A leucine near the amino terminus of the target, on a strand lined with other nonpolar residues, marks the site considered here. The target is a Crp/Fnr family transcriptional regulator from Cystobacterineae, possibly a single domain of it, and the binder is a helical miniprotein of 73 residues.

Target sequence: MQLEAAALPLALPAGATFHTTGEAVAGLTLLSQGVVRIFHALSPDCQFTVKLLRAPHILGVLEVMQASRWVASAEALTPLEGYILPAPVFREALAMDHGFTTAVLTDLAASFEGTIRVSRAMGFDGCEQRLIRVLLEYADHFGRPGEEGLVIRYPLSRQRLALEIGAARRSVDRALAALTSRKLLSLSPKGWQVLHEPEALRALLLAPG

Starting binder: SLEKKLKKIQKKADEDPEEGMKLLIELMKEVKKNGPTEDEKVAVRDSQYKVLAKLTDSEQHKEFAKAAKEFEA

The leucine is target Leu8, which lies with Ala26, Ile84 and Pro86 opposite the binder's third and fourth helices. Every structure and binding outcome described here comes from computation, and none has been measured. Each mutant is compared with the parent sequence, meaning the best design up to that point. Edits always name binder residues.

The first mutant is Val42Thr/Lys69Gln. Val42 rests on target Pro13, while Lys69 lies against Pro9 and hydrogen-bonds to the backbone of Glu4. The binder is predicted to underperform the parent sequence by a wide margin. Gln69 keeps both contacts and adds a bond to the backbone of target Ala7, but Thr42 finds no steady partner, and binder Lys62 and Ala68 lose Ala5 and Pro9, respectively. The lost packing may outweigh the new bond, though neither edit can be blamed individually.

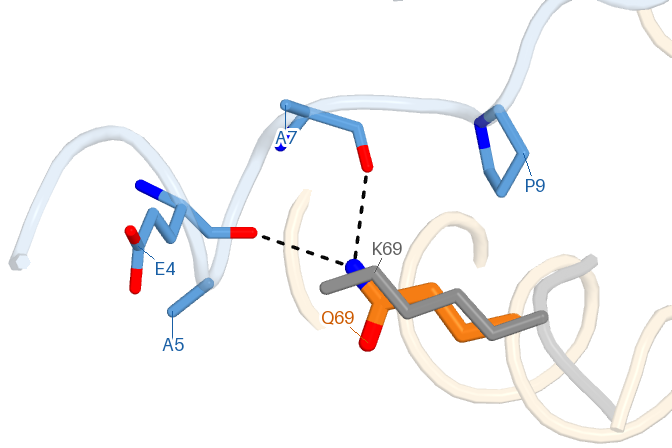
Lys69Gln near target Glu4, Ala5, Ala7 and Pro9, with the old side chain in gray, the new in orange and target residues in blue. The close-ups each come from a single predicted structure, whose polar contacts are dashed; a bond that most other predictions lack is treated as absent in the text.

Tyr49Trp/His61Trp/Phe64Trp replaces three rings, which touch target Ile84, the Pro86, Pro88 and Val89 cluster, and Leu8, respectively. Modelled binding is far worse than that of the parent sequence. No reliable placement emerges for the binder, perhaps because three bulky indoles cannot all fit between the helices and the target.

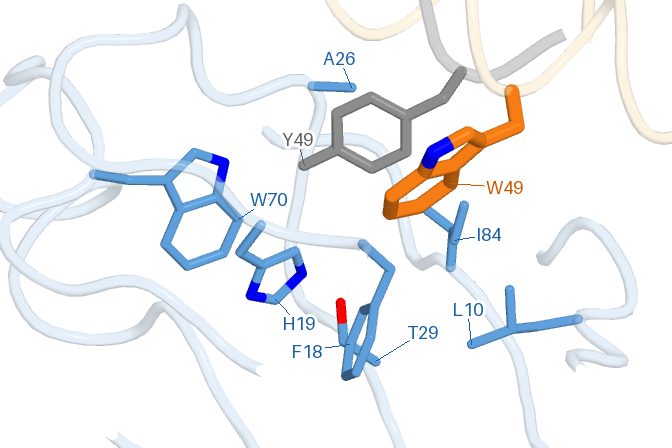
Tyr49Trp with target Leu10, Phe18, Ala26 and Ile84.

In Leu52Tyr/Ala53Val, the original leucine contacts target Leu8, Ala26, Ile84 and Pro86, and the alanine touches Ala26. Predicted affinity declines steeply, and the model cannot settle on a bound arrangement. Both replacements are larger, so crowding around Ala26 is a plausible cause.

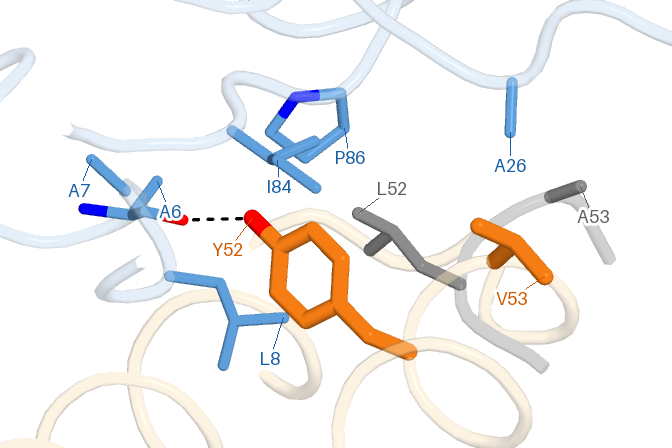
Leu52Tyr/Ala53Val among target Leu8, Ala26, Ile84 and Pro86.

Lys62Arg/Ala68Trp alters a lysine that leans on target Ala5 and an alanine that meets Leu8 and Pro9. The computed binding call is a large loss. The complex is too uncertain for contacts to be assigned, but an indole in place of a methyl group could hold the fourth helix away from the strand.

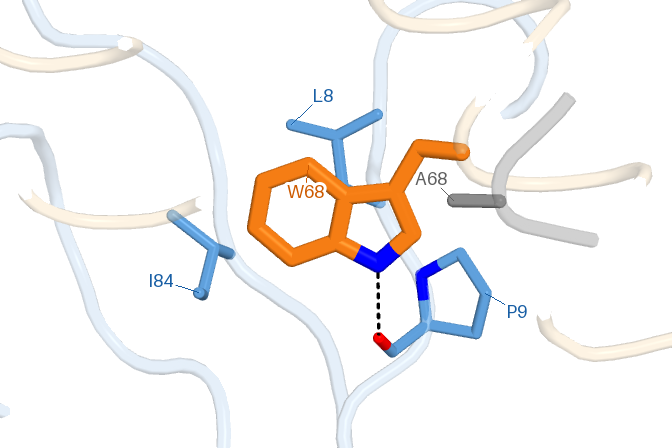
Ala68Trp beside target Leu8, Pro9 and Ile84.

Arg45Tyr/Tyr49Met/Ala68Glu changes the residues that touch target Ala11, Ile84, and the Leu8 and Pro9 pair, respectively. The model expects binding to fall sharply. The binder adopts a different pose, with Tyr45 against target Leu10, Leu12, Phe18 and Ile84, Met49 still on Ile84, and Glu68 without a lasting contact. A carboxylate probably suits the nonpolar strand poorly, and the tyrosine's new packing does not rescue the combination.

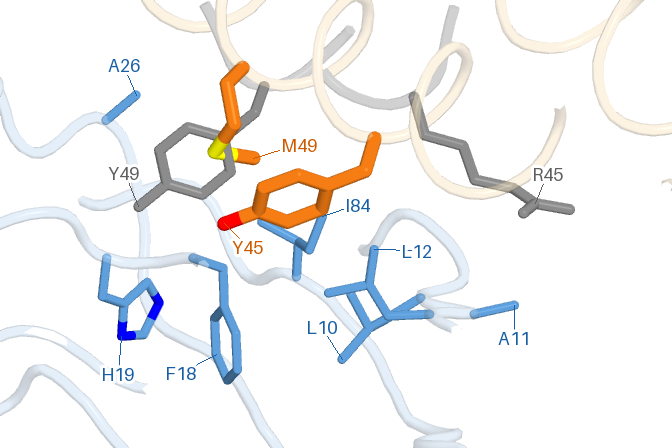
Tyr49Met and Arg45Tyr with target Leu10, Ala11, Leu12, Phe18 and Ile84.

Lys62Ile/Lys69Gln removes the lysine on target Ala5 and the one that reaches Pro9 and the Glu4 backbone. This binder is predicted to fall well short of the parent sequence, and its position on the target is unresolved. The β-branched isoleucine may sit poorly in the helix, or the loss of two positive charges near acidic target residues may matter.

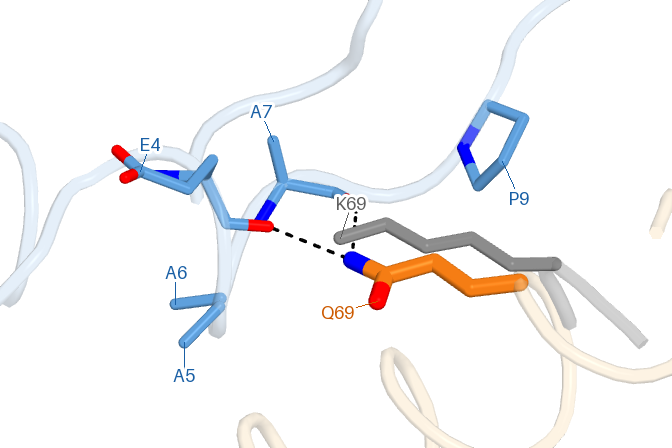
Lys69Gln alongside target Glu4, Ala5, Ala7 and Pro9.

In Ala53Gly/Leu55Ala/Phe64Tyr, the old alanine touches target Ala26, the phenylalanine touches Leu8, and the loop leucine has no regular partner. Computed binding is much worse, with no dependable docking. Glycine and the shortened loop residue could loosen the binder's fold, while tyrosine brings a hydroxyl toward a nonpolar surface.

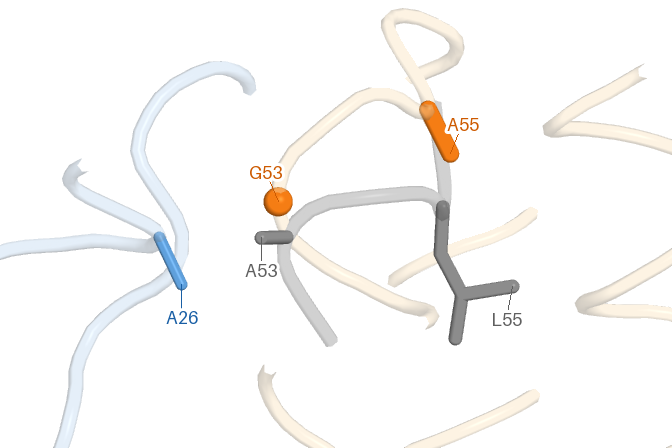
Ala53Gly and Leu55Ala, shown with target Ala26.

Lys62Arg/Ala65Leu enlarges the side chains that face target Ala5 and Ala6, respectively. Affinity is expected to drop far below that of the parent sequence. No clear binding mode is found. The helix may pass too close to the target for leucine to fit comfortably, although the arginine could also contribute.

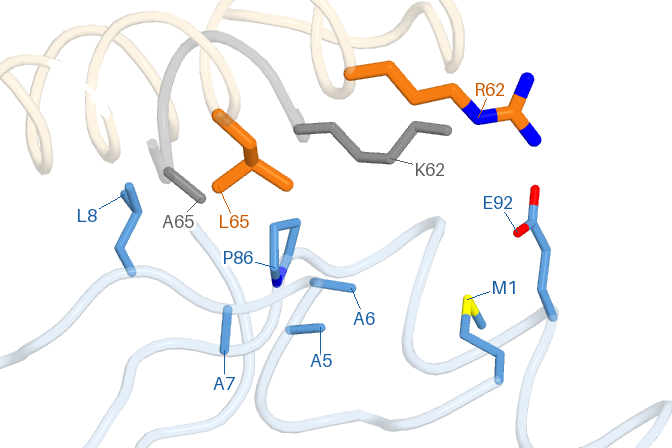
Ala65Leu and Lys62Arg near target Ala5, Ala6, Leu8, Pro86 and Glu92.

Ala65Asp/Glu72Pro replaces the alanine on target Ala6 and the glutamate on Pro9. The predicted result is a heavy loss, and the model gives no trustworthy complex. Aspartate would be costly to bury against nonpolar residues, and proline may distort the end of the fourth helix.

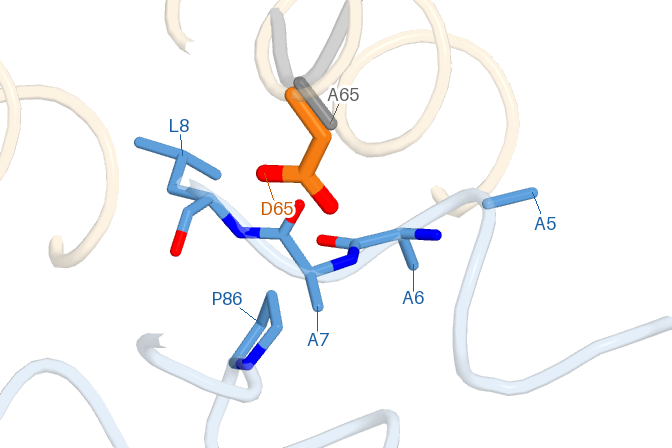
Ala65Asp, overlaid on the parent sequence's pose, with target Ala6, Leu8 and Pro86.

Arg45Lys/Ala65Arg changes the residues resting on target Ala11 and Ala6, respectively. The model expects binding to weaken greatly and leaves the pose undetermined. Lysine preserves the charge at position 45, so the long, charged arginine in an alanine's space is the likelier cause, though it is not tested alone.

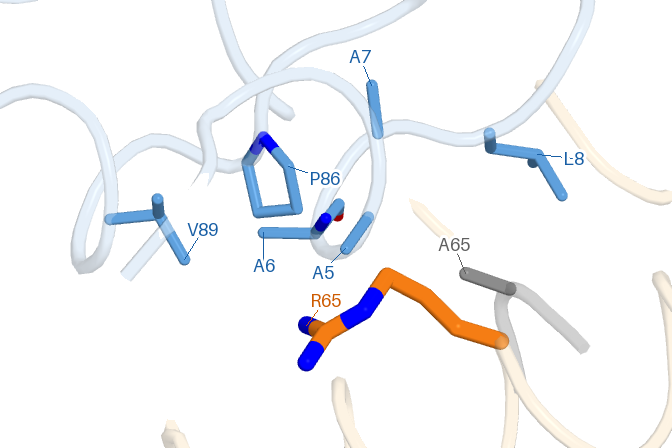
Ala65Arg with target Ala6, Leu8, Pro86 and Val89.

In Val42Phe/Tyr49Asn/His61Tyr, the original residues contact target Pro13, Ile84, and the cluster of Pro86, Pro88 and Val89, respectively. The binder is predicted to perform far below the parent sequence, without a convincing bound structure. Asparagine gives up the ring that covers Ile84, while the other two edits add bulk that may not fit.

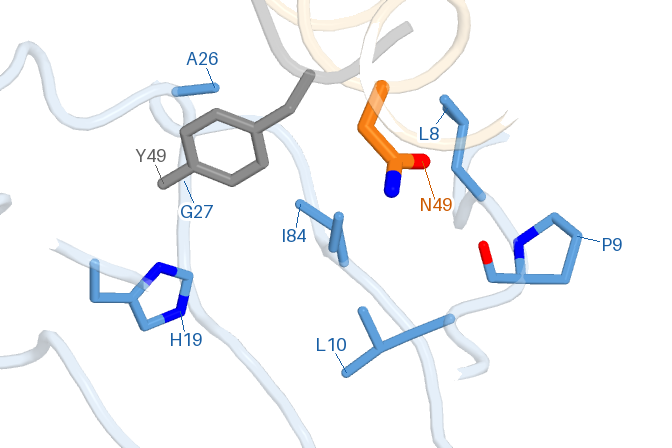
Tyr49Asn, superimposed on the parent sequence's pose, with target Leu8, Leu10, Ala26 and Ile84.

Tyr49Lys/Ala53Gln/Glu72Arg edits the contacts with target Ile84, Ala26 and Pro9, respectively. Modelled binding is again much worse, and no contacts can be read with confidence. Long polar side chains at positions 49 and 53 would plausibly be poor substitutes on a largely hydrophobic patch.

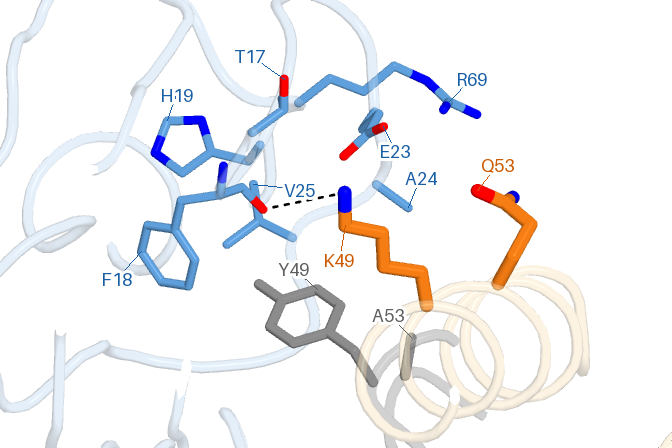
Tyr49Lys and Ala53Gln near target Phe18, Glu23, Ala24 and Val25.

His61Ala/Lys69Gln replaces the histidine spanning target Pro86, Pro88 and Val89 and the lysine on Pro9 and the Glu4 backbone. Predicted affinity improves on the parent sequence. Ala61 touches only Pro86, and Gln69 stays on Pro9 while bonding to the backbones of Glu4, Ala5 and Ala7. Binder Ser58 now meets Pro88 and hydrogen-bonds to Glu92, and Ala53 reaches Ala24, although Lys62 leaves Ala5 and Ala68 leaves Pro9.

Removing the imidazole may let the helix settle closer, where the glutamine amide can both donate and accept backbone hydrogen bonds. Lys69Gln also appears in two unfavorable mutants, so any benefit from it seems to depend on context. Both edits are carried forward in the new parent sequence.

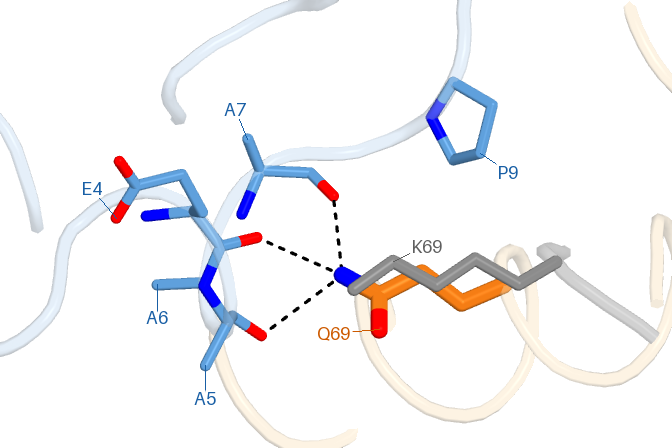
Lys69Gln facing target Glu4, Ala5, Ala6, Ala7 and Pro9.

Ala61Met/Ala68Leu/Gln69Lys changes the alanines on target Pro86 and Leu8, along with the glutamine that lies on Pro9 and bonds to the nearby backbone. The computed call is a large loss, with no credible pose. Enlarging both alanines could push the helix outward, and lysine can donate hydrogen bonds but cannot accept them.

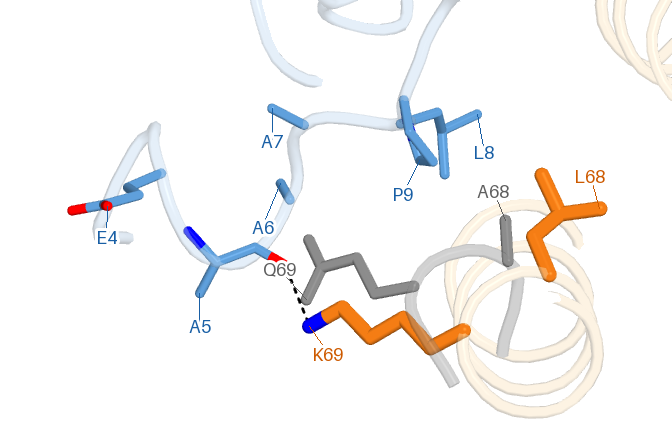
Gln69Lys and Ala68Leu along target Glu4 through Pro9.

Tyr49Arg/Leu52Met/Ala65Leu alters the middle of the interface. In the current parent sequence, Tyr49 touches target Leu8, Leu10 and Ile84 and bonds to the Ala11 backbone. Leu52 retains its original partners, and Ala65 lies against Ala6, Ala7 and Leu8. The model expects binding to fall a long way. Arg49 keeps only Ile84, which Met52 loses, and Leu65 adds Pro86. Binder Gln48 gains Leu8, but Phe64 and Ala68 lose it, and Arg45 leaves Ala11. This suggests that the new side chains disrupt the close fit along the strand.

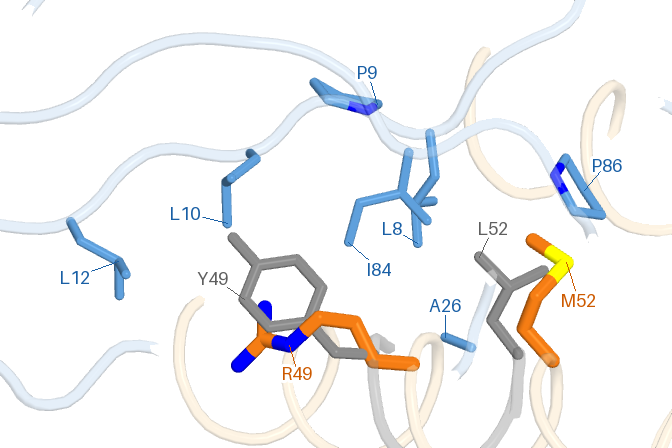
Tyr49Arg and Leu52Met among target Leu8, Leu10, Ala26, Ile84 and Pro86.

In Val42Thr/Asp46Leu/Ser58Pro, neither the valine nor the aspartate has a steady contact in the parent sequence, while the serine touches target Pro88 and bonds to Glu92. The binder is predicted to outperform the parent sequence. Thr42 meets Pro13, Leu46 covers Leu12, and Pro58 keeps Pro88 but gives up the hydrogen bond. Binder Tyr49 gains Phe18, whereas Ala65 loses Ala7 and Gln69 loses its bond to Glu4.

Trading a carboxylate for leucine probably extends the hydrophobic interface, and proline is often well tolerated at the start of a helix. No edit is isolated, however, and Val42Thr also belongs to an earlier unfavorable mutant. All three pass into the parent sequence.

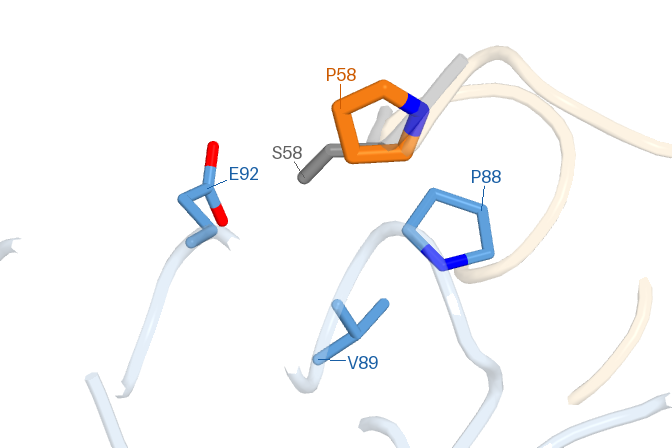
Ser58Pro beside target Pro88, Val89 and Glu92.

Asp16Asn/Leu52Val changes a loop aspartate with no steady target contact and the leucine on target Leu8, Ala26, Ile84 and Pro86. Computed binding is about the same as that of the parent sequence. Asn16 remains without a partner, and Val52 keeps all but Ile84. Binder Tyr49 loses Leu8, while Ala65 regains Ala7 and Gln69 regains the Glu4 backbone. These small shifts may offset one another, and neither edit is retained.

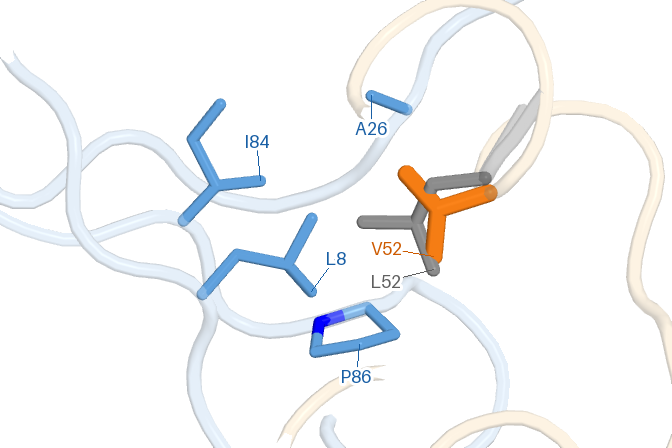
Leu52Val with target Leu8, Ala26, Ile84 and Pro86.

The best design overall is therefore Val42Thr/Asp46Leu/Ser58Pro/His61Ala/Lys69Gln. It is predicted to bind far better than the starting binder, and its interface is modelled with confidence.

Final binder: SLEKKLKKIQKKADEDPEEGMKLLIELMKEVKKNGPTEDEKTAVRLSQYKVLAKLTDPEQAKEFAKAAQEFEA

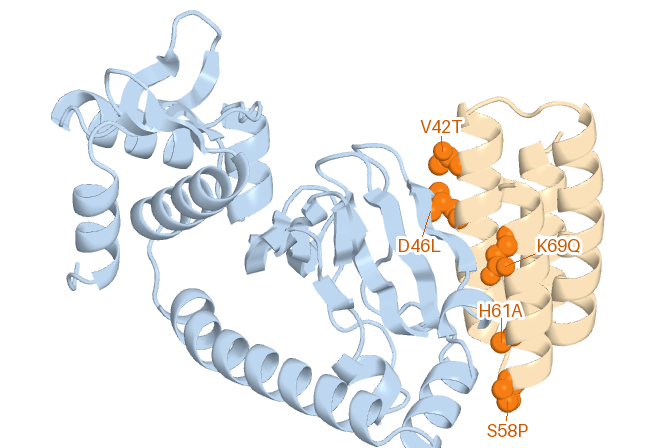
The whole final complex, with the target in pale blue, the binder in pale orange and side chains that differ from the start as orange spheres.

The predictions favor a close, mostly nonpolar fit around target Leu8, though the preferences at single positions are inferred from combined edits. On the binder's third helix, Tyr49 covers target Leu8, Leu10, Leu12, Phe18 and Ile84 and bonds to the Ala11 backbone, and no mutant replacing it fares well. Position 52 suits an aliphatic residue, leucine or valine, and position 53 an alanine. Thr42, Arg45 and Leu46 extend the interface over target Pro13, Ala11 and Leu12.

On the fourth helix, the predictions favor alanine at positions 61, 65 and 68, phenylalanine at 64 against target Leu8, and glutamine at 69, alongside Ala61, to engage the backbone of target Ala5 and Ala7. Binder Pro58 and Glu72 rest on target Pro88 and Pro9. Binder Lys62 touches Val89 and forms a salt bridge with Glu92, a target residue that also lies close to the like charge of binder Glu59. The changes the predictions disfavor are added bulk or charge at the alanine positions, larger rings at 52 and 64, and the loss of the tyrosine at 49.